# Mutating a minibinder against a bacterial aspartate/homoserine dehydrogenase NAD-binding domain-containing protein

Target sequence: MTEHNIAIVGLGRVGTVFLQRMLARREEGVNIVRVAQLSKTDGLKMAEEAGLPTGTIDDIVAEGSGVDVIFDLTGSPDVRQQLREKLAAAGNRHTVIAPESIARLMWTLMETGEDLPEVHAAGGY

Starting binder: GDEIVKEILEELKELRKEIDENPDAKKYPKAKKILDQLIDFFEELFGEDSDSLIKLLALLIGFVDKPYIKKFLKRILRRLEEDDAEEQ

Predicted complex (target, then binder):
Amino acid sequence: MTEHNIAIVGLGRVGTVFLQRMLARREEGVNIVRVAQLSKTDGLKMAEEAGLPTGTIDDIVAEGSGVDVIFDLTGSPDVRQQLREKLAAAGNRHTVIAPESIARLMWTLMETGEDLPEVHAAGGY
Amino acid sequence: GDEIVKEILEELKELRKEIDENPDAKKYPKAKKILDQLIDFFEELFGEDSDSLIKLLALLIGFVDKPYIKKFLKRILRRLEEDDAEEQ
Repeated sequence: MTEHNIAIVGLGRVGTVFLQRMLARREEGVNIVRVAQLSKTDGLKMAEEAGLPTGTIDDIVAEGSGVDVIFDLTGSPDVRQQLREKLAAAGNRHTVIAPESIARLMWTLMETGEDLPEVHAAGGY
Repeated sequence: GDEIVKEILEELKELRKEIDENPDAKKYPKAKKILDQLIDFFEELFGEDSDSLIKLLALLIGFVDKPYIKKFLKRILRRLEEDDAEEQ
């Protein structure tokens, strides 16, 4: 249905695993527009080898509404706040910041071989 | 608004508690993890606008292959969309 243009901020341990999974699903409507990582990590090397654009948070914000979701996988409240402030300053009301909790949930949902318990499905909701 | 998110959180926490109390919960070892992560998701995004929440939940749903989980998340999405429409 819809293509998702995403950016990833932070390619430490969590971000690297997330990037690996997203690269495996590129043809399923996910387009990775840019990744941002300050230091050299295995994840940054992986992004470069996959031909993904790299850069800074400012480079991602400069993409404007061309980015639907920014995954902030740094675990840093300061980075999360910077992203919010920079998007607001740019007047961007389109791009959403996805916190690490969403990436972890996506990972869990993609890795699990089991469904939710029948108790919930039967009416616990 | 914030009331619908509070209601969703209360329901998720009640379900999470029922999992601990259910003798069959041993069959579903990842159910606790999924519910804990959903609770974290809504708590972390509490106070965010409905449009952002809807976009993020719709993204999550796109990655879910399991029908029960997808149906559950779609119910939550529908509640958020209906609440958002009433506020507009």

All structures were modeled, and every binding effect is a prediction rather than a measurement.

## Leucine in place of Phe63

The starting binder served as the first reference. Its Phe63, in helix 3, lay against target Met22, Arg25, Val30, Met106 and Met110. The leucine variant was flagged as probably binding more loosely. Leucine kept only Met106 and a backbone hydrogen bond to Arg25, suggesting that it was too short for this largely hydrophobic pocket.

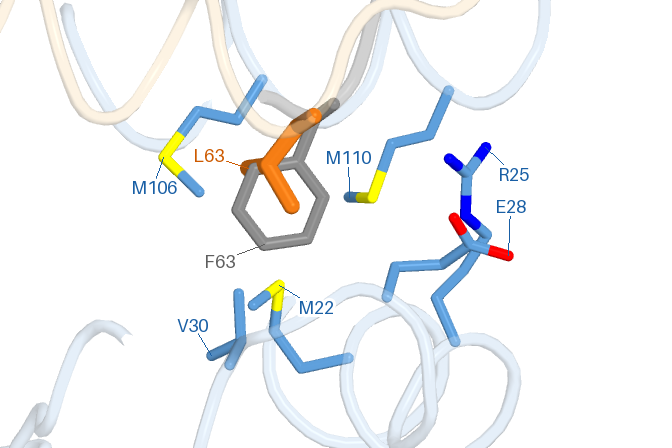
Leucine (orange) in place of Phe63 (gray), with target Met22, Arg25, Val30, Met106 and Met110 (blue). These views use one predicted model apiece and draw its polar contacts as dashes; the text counts only contacts that most of the models share.

## Threonine in place of Gly62

Binder Gly62, in helix 3, only grazed target Arg25. When threonine was introduced, predicted binding improved, and this variant became the reference. Threonine hydrogen-bonded to target His4, plausibly helping through a polar interaction that glycine, lacking a side chain, had not supplied.

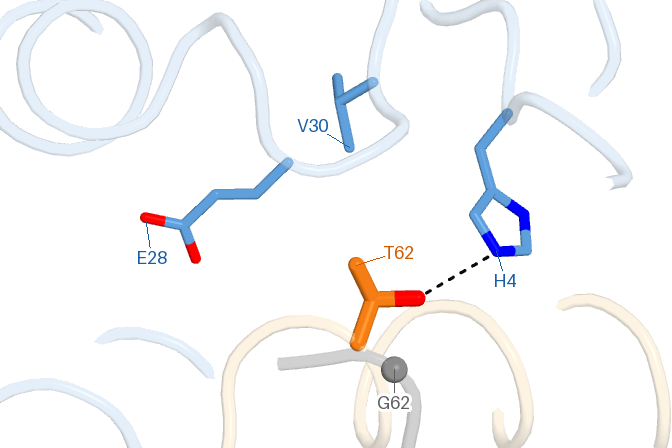
Threonine in place of Gly62, with target His4, Glu28 and Val30.

## Histidine in place of Lys30

Binder Lys30, in helix 2, touched target Glu114 and made a backbone hydrogen bond with it. Predicted affinity with histidine did not depart from the reference. Histidine additionally reached target Thr108, Glu111 and Gly113, but the wider contact brought no evident benefit.

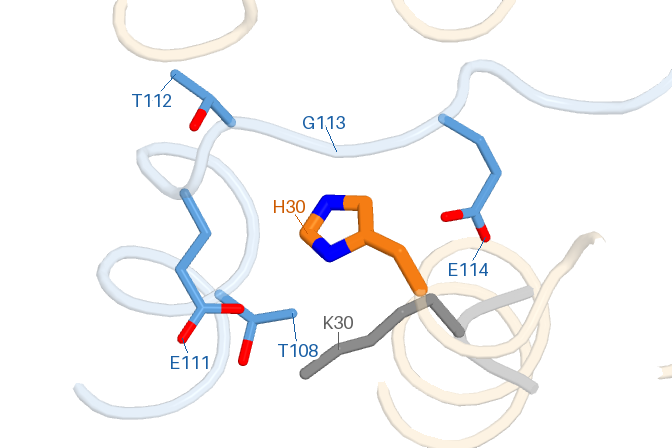
Histidine in place of Lys30, with target Thr108, Glu111, Gly113 and Glu114.

## Asparagine in place of Pro29, lysine in place of Leu56

Binder Pro29 brushed target Glu114, while Leu56 rested on target Val69 and Val96. In predicted binding, the pair made the binder inferior to the reference. Asparagine found no stable partner; lysine left Val69 for target Ala98 and Ile102, hydrogen-bonding to the Ile97 backbone. Placing a charge among hydrophobic residues may have been costly, though neither mutation was tested alone.

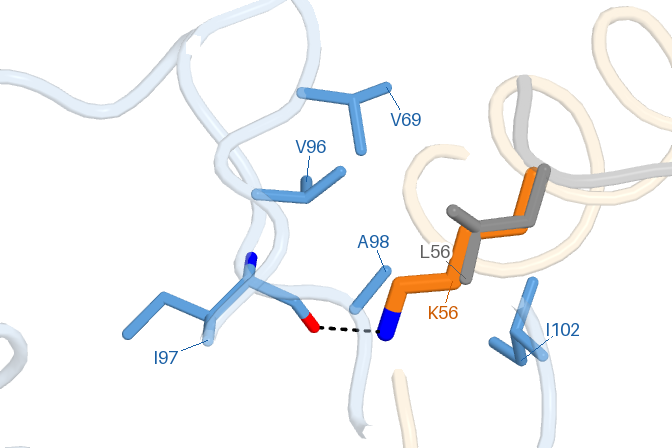
Lysine in place of Leu56, with target Val69, Val96, Ile97, Ala98 and Ile102.

## Arginine in place of Tyr28

Tyr28, in a binder loop, contacted target Glu114 and Pro117. According to the model, arginine left binding unaffected. It retained only Pro117, and binder Tyr68 and Ile69 lost backbone hydrogen bonds to target Asp115, so these contacts appeared dispensable.

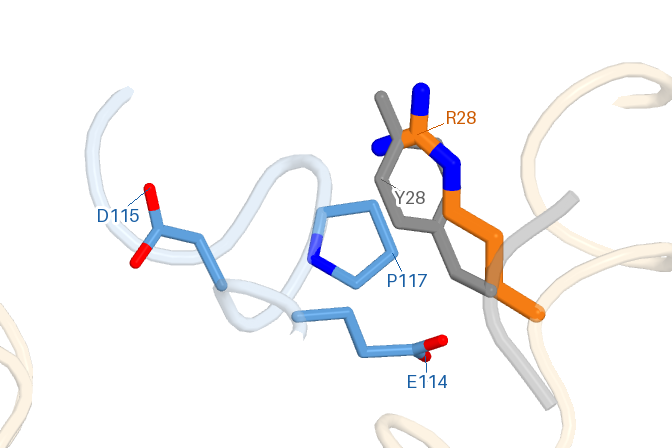
Arginine in place of Tyr28, with target Glu114, Asp115 and Pro117.

## Glutamate in place of Asp40, methionine in place of Phe41, arginine in place of Ala58

Binder Asp40 had no lasting target contact, Phe41 met target Ile102 and Leu105, and Ala58 skimmed target His4. The combination was flagged as probably tighter and became the reference. Glutamate reached target Ser101, methionine kept Ile102, and arginine remained marginal. Binder Leu56 also gained Ile102, hinting at better packing there, but no single mutation could be credited.

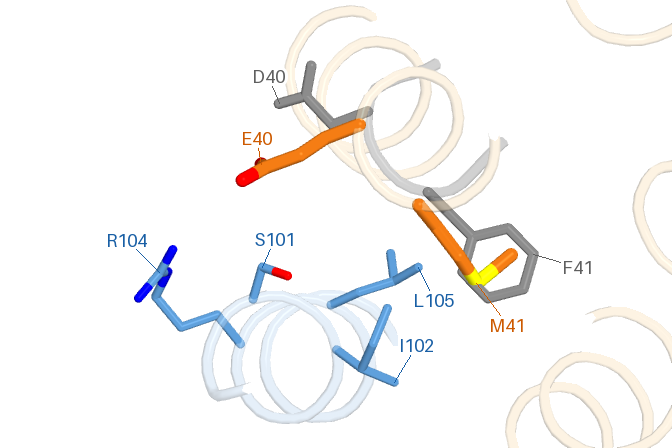
Methionine in place of Phe41 and glutamate in place of Asp40, with target Ser101, Ile102 and Leu105.

## Lysine in place of Ala31, alanine in place of Arg58

Binder Ala31 made a backbone hydrogen bond with target Glu114, and Arg58 scarcely met target His4. With both mutations, predicted binding was essentially unchanged. Lysine made no persistent contact and alanine stayed marginal, suggesting that Arg58 had contributed little to the preceding gain.

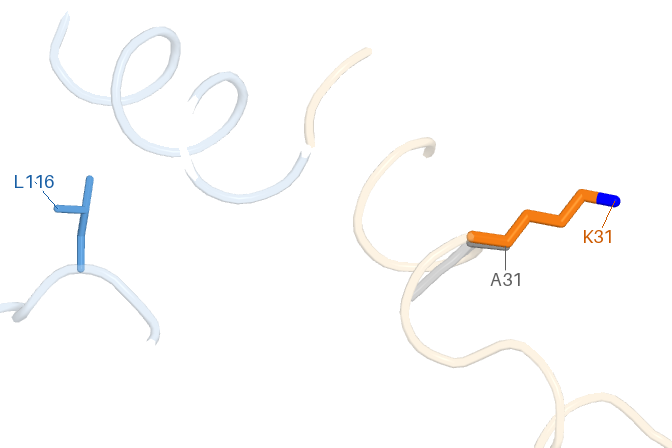
Lysine in place of Ala31, with target Leu116.

## Methionine in place of Gln37 and Leu59, lysine in place of Glu44

Binder Gln37 touched target Leu105 and hydrogen-bonded to Thr108; Glu44 bonded to target Ser101; Leu59 sat among target His4, Val69, Phe71 and Met106. Predicted affinity declined from the reference. Lys44 and Met59 preserved their predecessors' partners, whereas Met37 gained target Arg104 but lost the hydrogen bond, one possible cause.

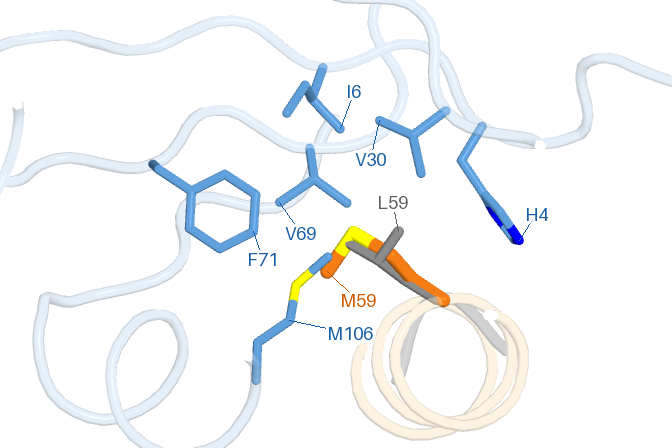
Methionine in place of Leu59, with target His4, Val69, Phe71 and Met106.

## Methionine in place of Phe63

Binder Phe63 still occupied its pocket around target Met22 and Met110. Methionine presumably left the binder on par with the reference in predicted binding. It retained all the ring's partners except target Val30. Given the leucine result, reach seemed to matter more than aromaticity.

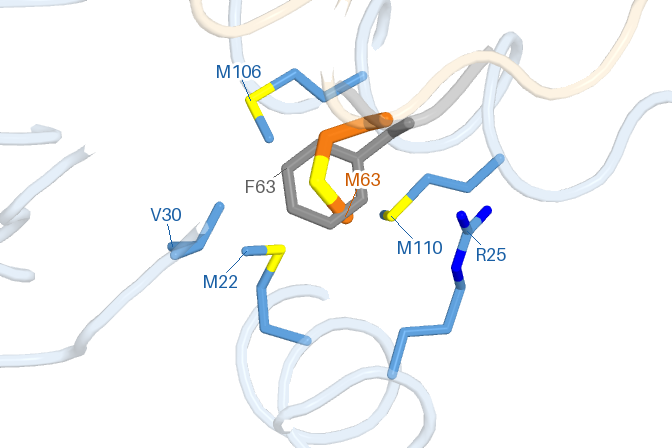
Methionine in place of Phe63, with target Met22, Arg25, Val30, Met106 and Met110.

## Alanine in place of Gln37, valine in place of Leu60, arginine in place of Pro67

Binder Gln37 bonded to target Thr108, Leu60 covered target Leu105, Met106 and Leu109, and Pro67 lightly touched target Asp115. According to the model, these mutations decreased binding. Arginine gained a backbone hydrogen bond to Asp115, but alanine lost Thr108 and valine lost Leu109; either shortening could have been responsible.

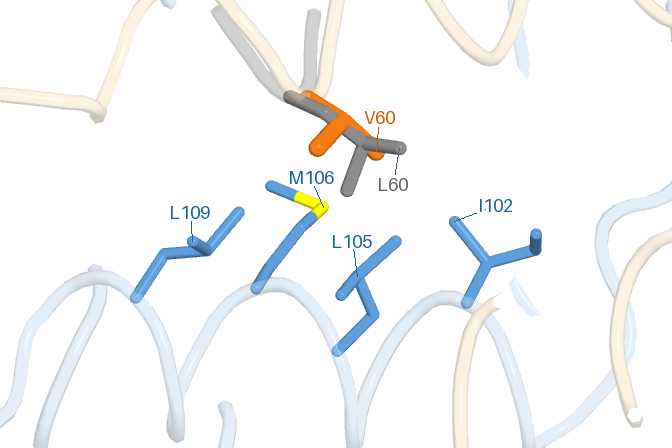
Valine in place of Leu60, with target Leu105, Met106 and Leu109.

## Leucine in place of Lys30

Binder Lys30 retained its contact and backbone hydrogen bond with target Glu114. The leucine variant was probably indistinguishable from the reference in predicted affinity. Leucine touched target Glu111 instead, reinforcing the impression of a tolerant position.

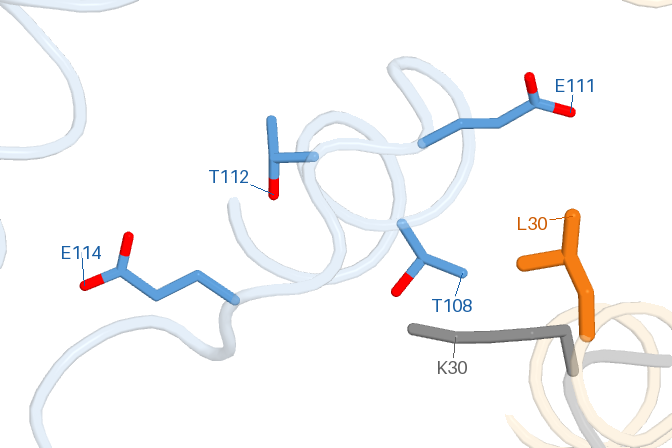
Leucine in place of Lys30, with target Glu111 and Glu114.

## Valine in place of Ile34, glutamate in place of Leu59

Binder Ile34 leaned on target Leu109, and Leu59 lay beside target His4, Val69, Phe71 and Met106. When both were replaced, predicted binding weakened greatly. Valine kept Leu109. Glutamate hydrogen-bonded to His4 but lost Phe71 and Met106 and approached target Asp68. Lost hydrophobic contact and charge repulsion were likely causes, although this mutation was not isolated.

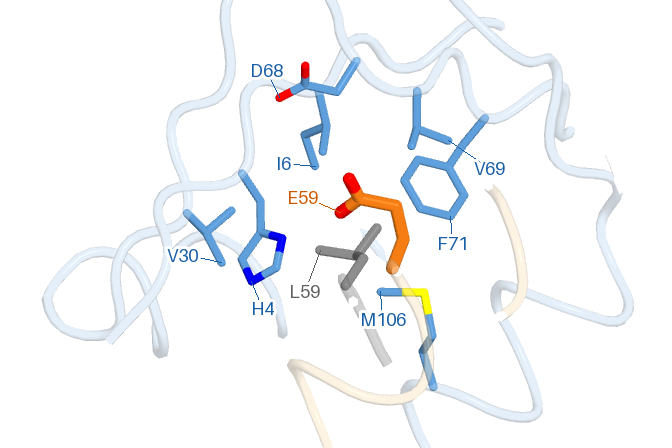
Glutamate in place of Leu59, with target His4, Asp68, Val69, Phe71 and Met106.

## Leucine in place of Val64

Val64, in the binder loop after helix 3, contacted target Leu109. Predicted affinity with leucine fell far below the reference. Leucine still met Leu109, but binder Asp65 lost its salt bridge to target Arg25, and binder Leu59 lost target Val69. The loop may have been disturbed, though the contacts did not fully explain so large a drop.

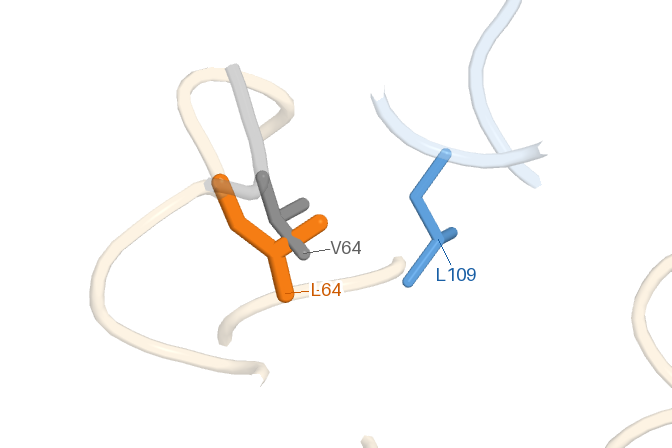
Leucine in place of Val64, with target Leu109.

## Serine in place of Ile34, methionine in place of Phe63

Binder Ile34 rested against target Leu109, and Phe63 filled the pocket around target Met22. In predicted binding, this variant was far inferior to the reference. Serine only skimmed target Leu105, Thr108 and Leu109, while methionine lost target Met106. Because methionine alone had been tolerated, the small, polar serine was the likelier cause.

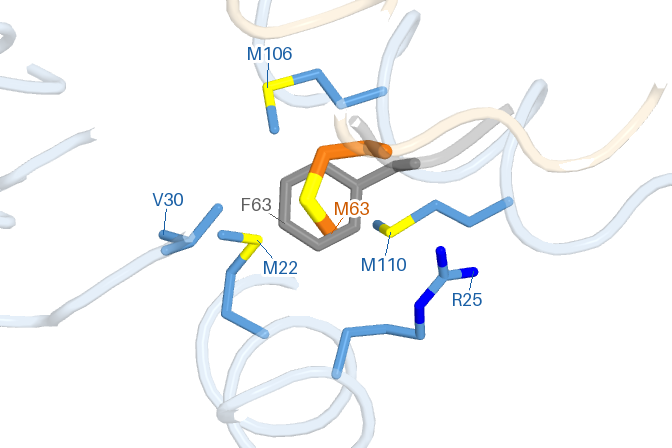
Methionine in place of Phe63, with target Met22, Arg25, Val30, Met106 and Met110.

## Leucine in place of Glu44, tyrosine in place of Leu45

In binder helix 2, Glu44 hydrogen-bonded to target Ser101, while Leu45 had no consistent target partner. According to the model, the pair increased binding, and this variant became the reference. Leucine met target Pro99; tyrosine contacted target Val96 and Ile102 and hydrogen-bonded to the Ile97 backbone. Together they probably covered more hydrophobic surface, with tyrosine's hydroxyl suiting the polar backbone.

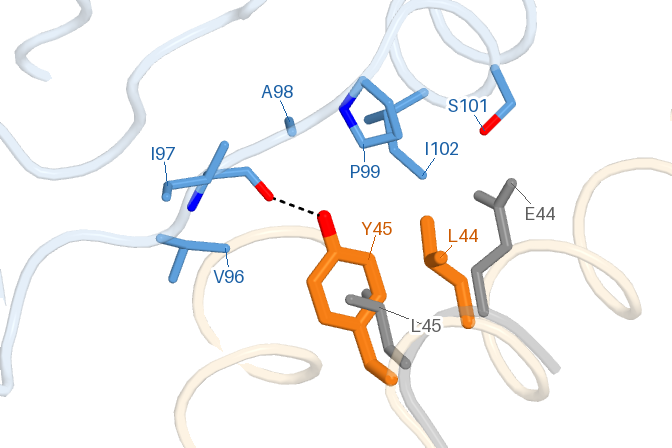
Tyrosine in place of Leu45 and leucine in place of Glu44, with target Val96, Ile97, Pro99 and Ile102.

## Arginine in place of Gln37, isoleucine in place of Glu40, glutamate in place of Val64

Binder Gln37 hydrogen-bonded to target Thr108 and the Arg104 backbone, Glu40 touched target Ser101, and Val64 met target Leu109. The combination was flagged as probably looser than the reference. Arginine kept the Thr108 bond but brought positive charge near Arg104, isoleucine hardly reached Ser101, and glutamate set a charge against Leu109. Any of these could have contributed.

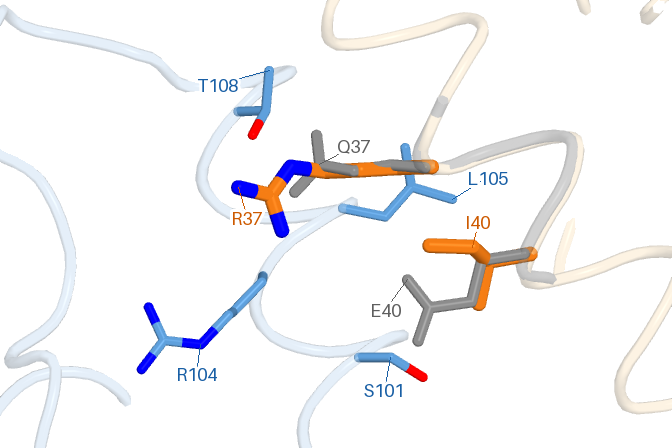
Arginine in place of Gln37 and isoleucine in place of Glu40, with target Ser101, Arg104 and Thr108.

## Serine in place of Gln37, methionine in place of Leu56, glutamate in place of Arg58

Binder Gln37 bonded to target Arg104 and Thr108, Leu56 contacted target Val69 and Val96, and Arg58 made a backbone hydrogen bond with target His4. With these mutations, predicted binding weakened. Methionine kept its partners, but serine and glutamate lost the hydrogen bonds. The binder also shifted on the target, obscuring individual effects.

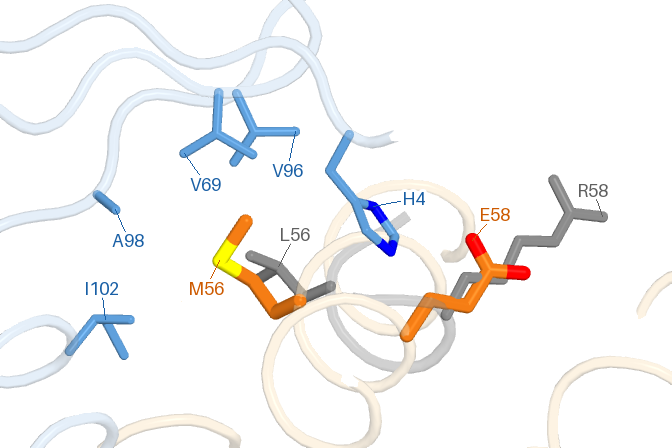
Methionine in place of Leu56 and glutamate in place of Arg58, with target His4, Val69 and Val96.

## Methionine in place of Leu60, alanine in place of Lys66

Binder Leu60 lay across target Leu105, Met106 and Leu109, and Lys66 touched target Glu111. Predicted affinity showed no clear departure from the reference. Methionine preserved leucine's contacts, apparently having enough reach, while alanine only brushed the target loop from Thr112 to Asp115.

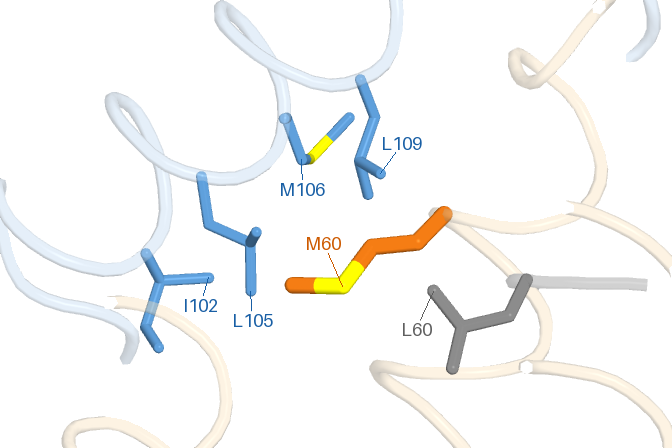
Methionine in place of Leu60, with target Leu105, Met106 and Leu109.

## The final design and the target's preferences

The best design carried Glu40, Met41, Leu44, Tyr45, Arg58 and Thr62. It had a confidently modeled interface and was predicted to bind far better than the starting binder.

Final binder: GDEIVKEILEELKELRKEIDENPDAKKYPKAKKILDQLIEMFELYFGEDSDSLIKLLRLLITFVDKPYIKKFLKRILRRLEEDDAEEQ

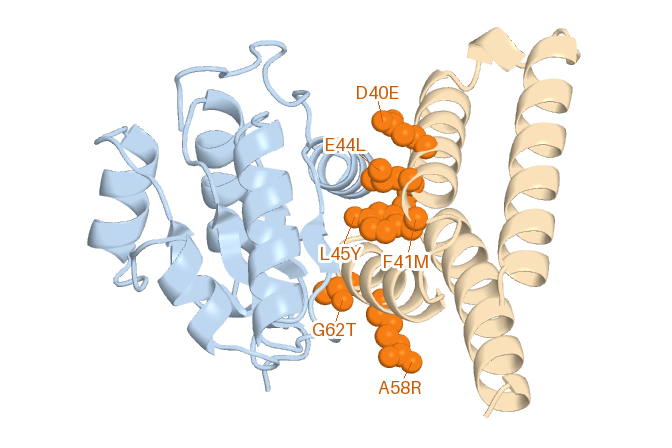
The final complex, with the target pale blue, the binder pale orange and side chains differing from the start as orange spheres.

The predictions favored a hydrophobic core on binder helices 2 and 3: phenylalanine or methionine at 63 for the target's Met22 and Met110 pocket, Leu59 against target Phe71, Leu56 against target Val69 and Val96, and leucine or methionine at 60. Binder Ile34 and Val64 suited target Leu109, while Leu44 and Tyr45 together extended coverage over target Pro99, Val96 and Ile102.

Among polar residues, they favored binder Thr62 for target His4, and probably Gln37 for target Thr108 and the Arg104 backbone; every variant replacing Gln37 fared worse, though always with other mutations. Binder positions 28 and 30 appeared permissive. The predictions argued against leucine at binder positions 63 or 64 and serine at 34 and, less directly, against shortening 60 or placing charges at 56, 59 or 64.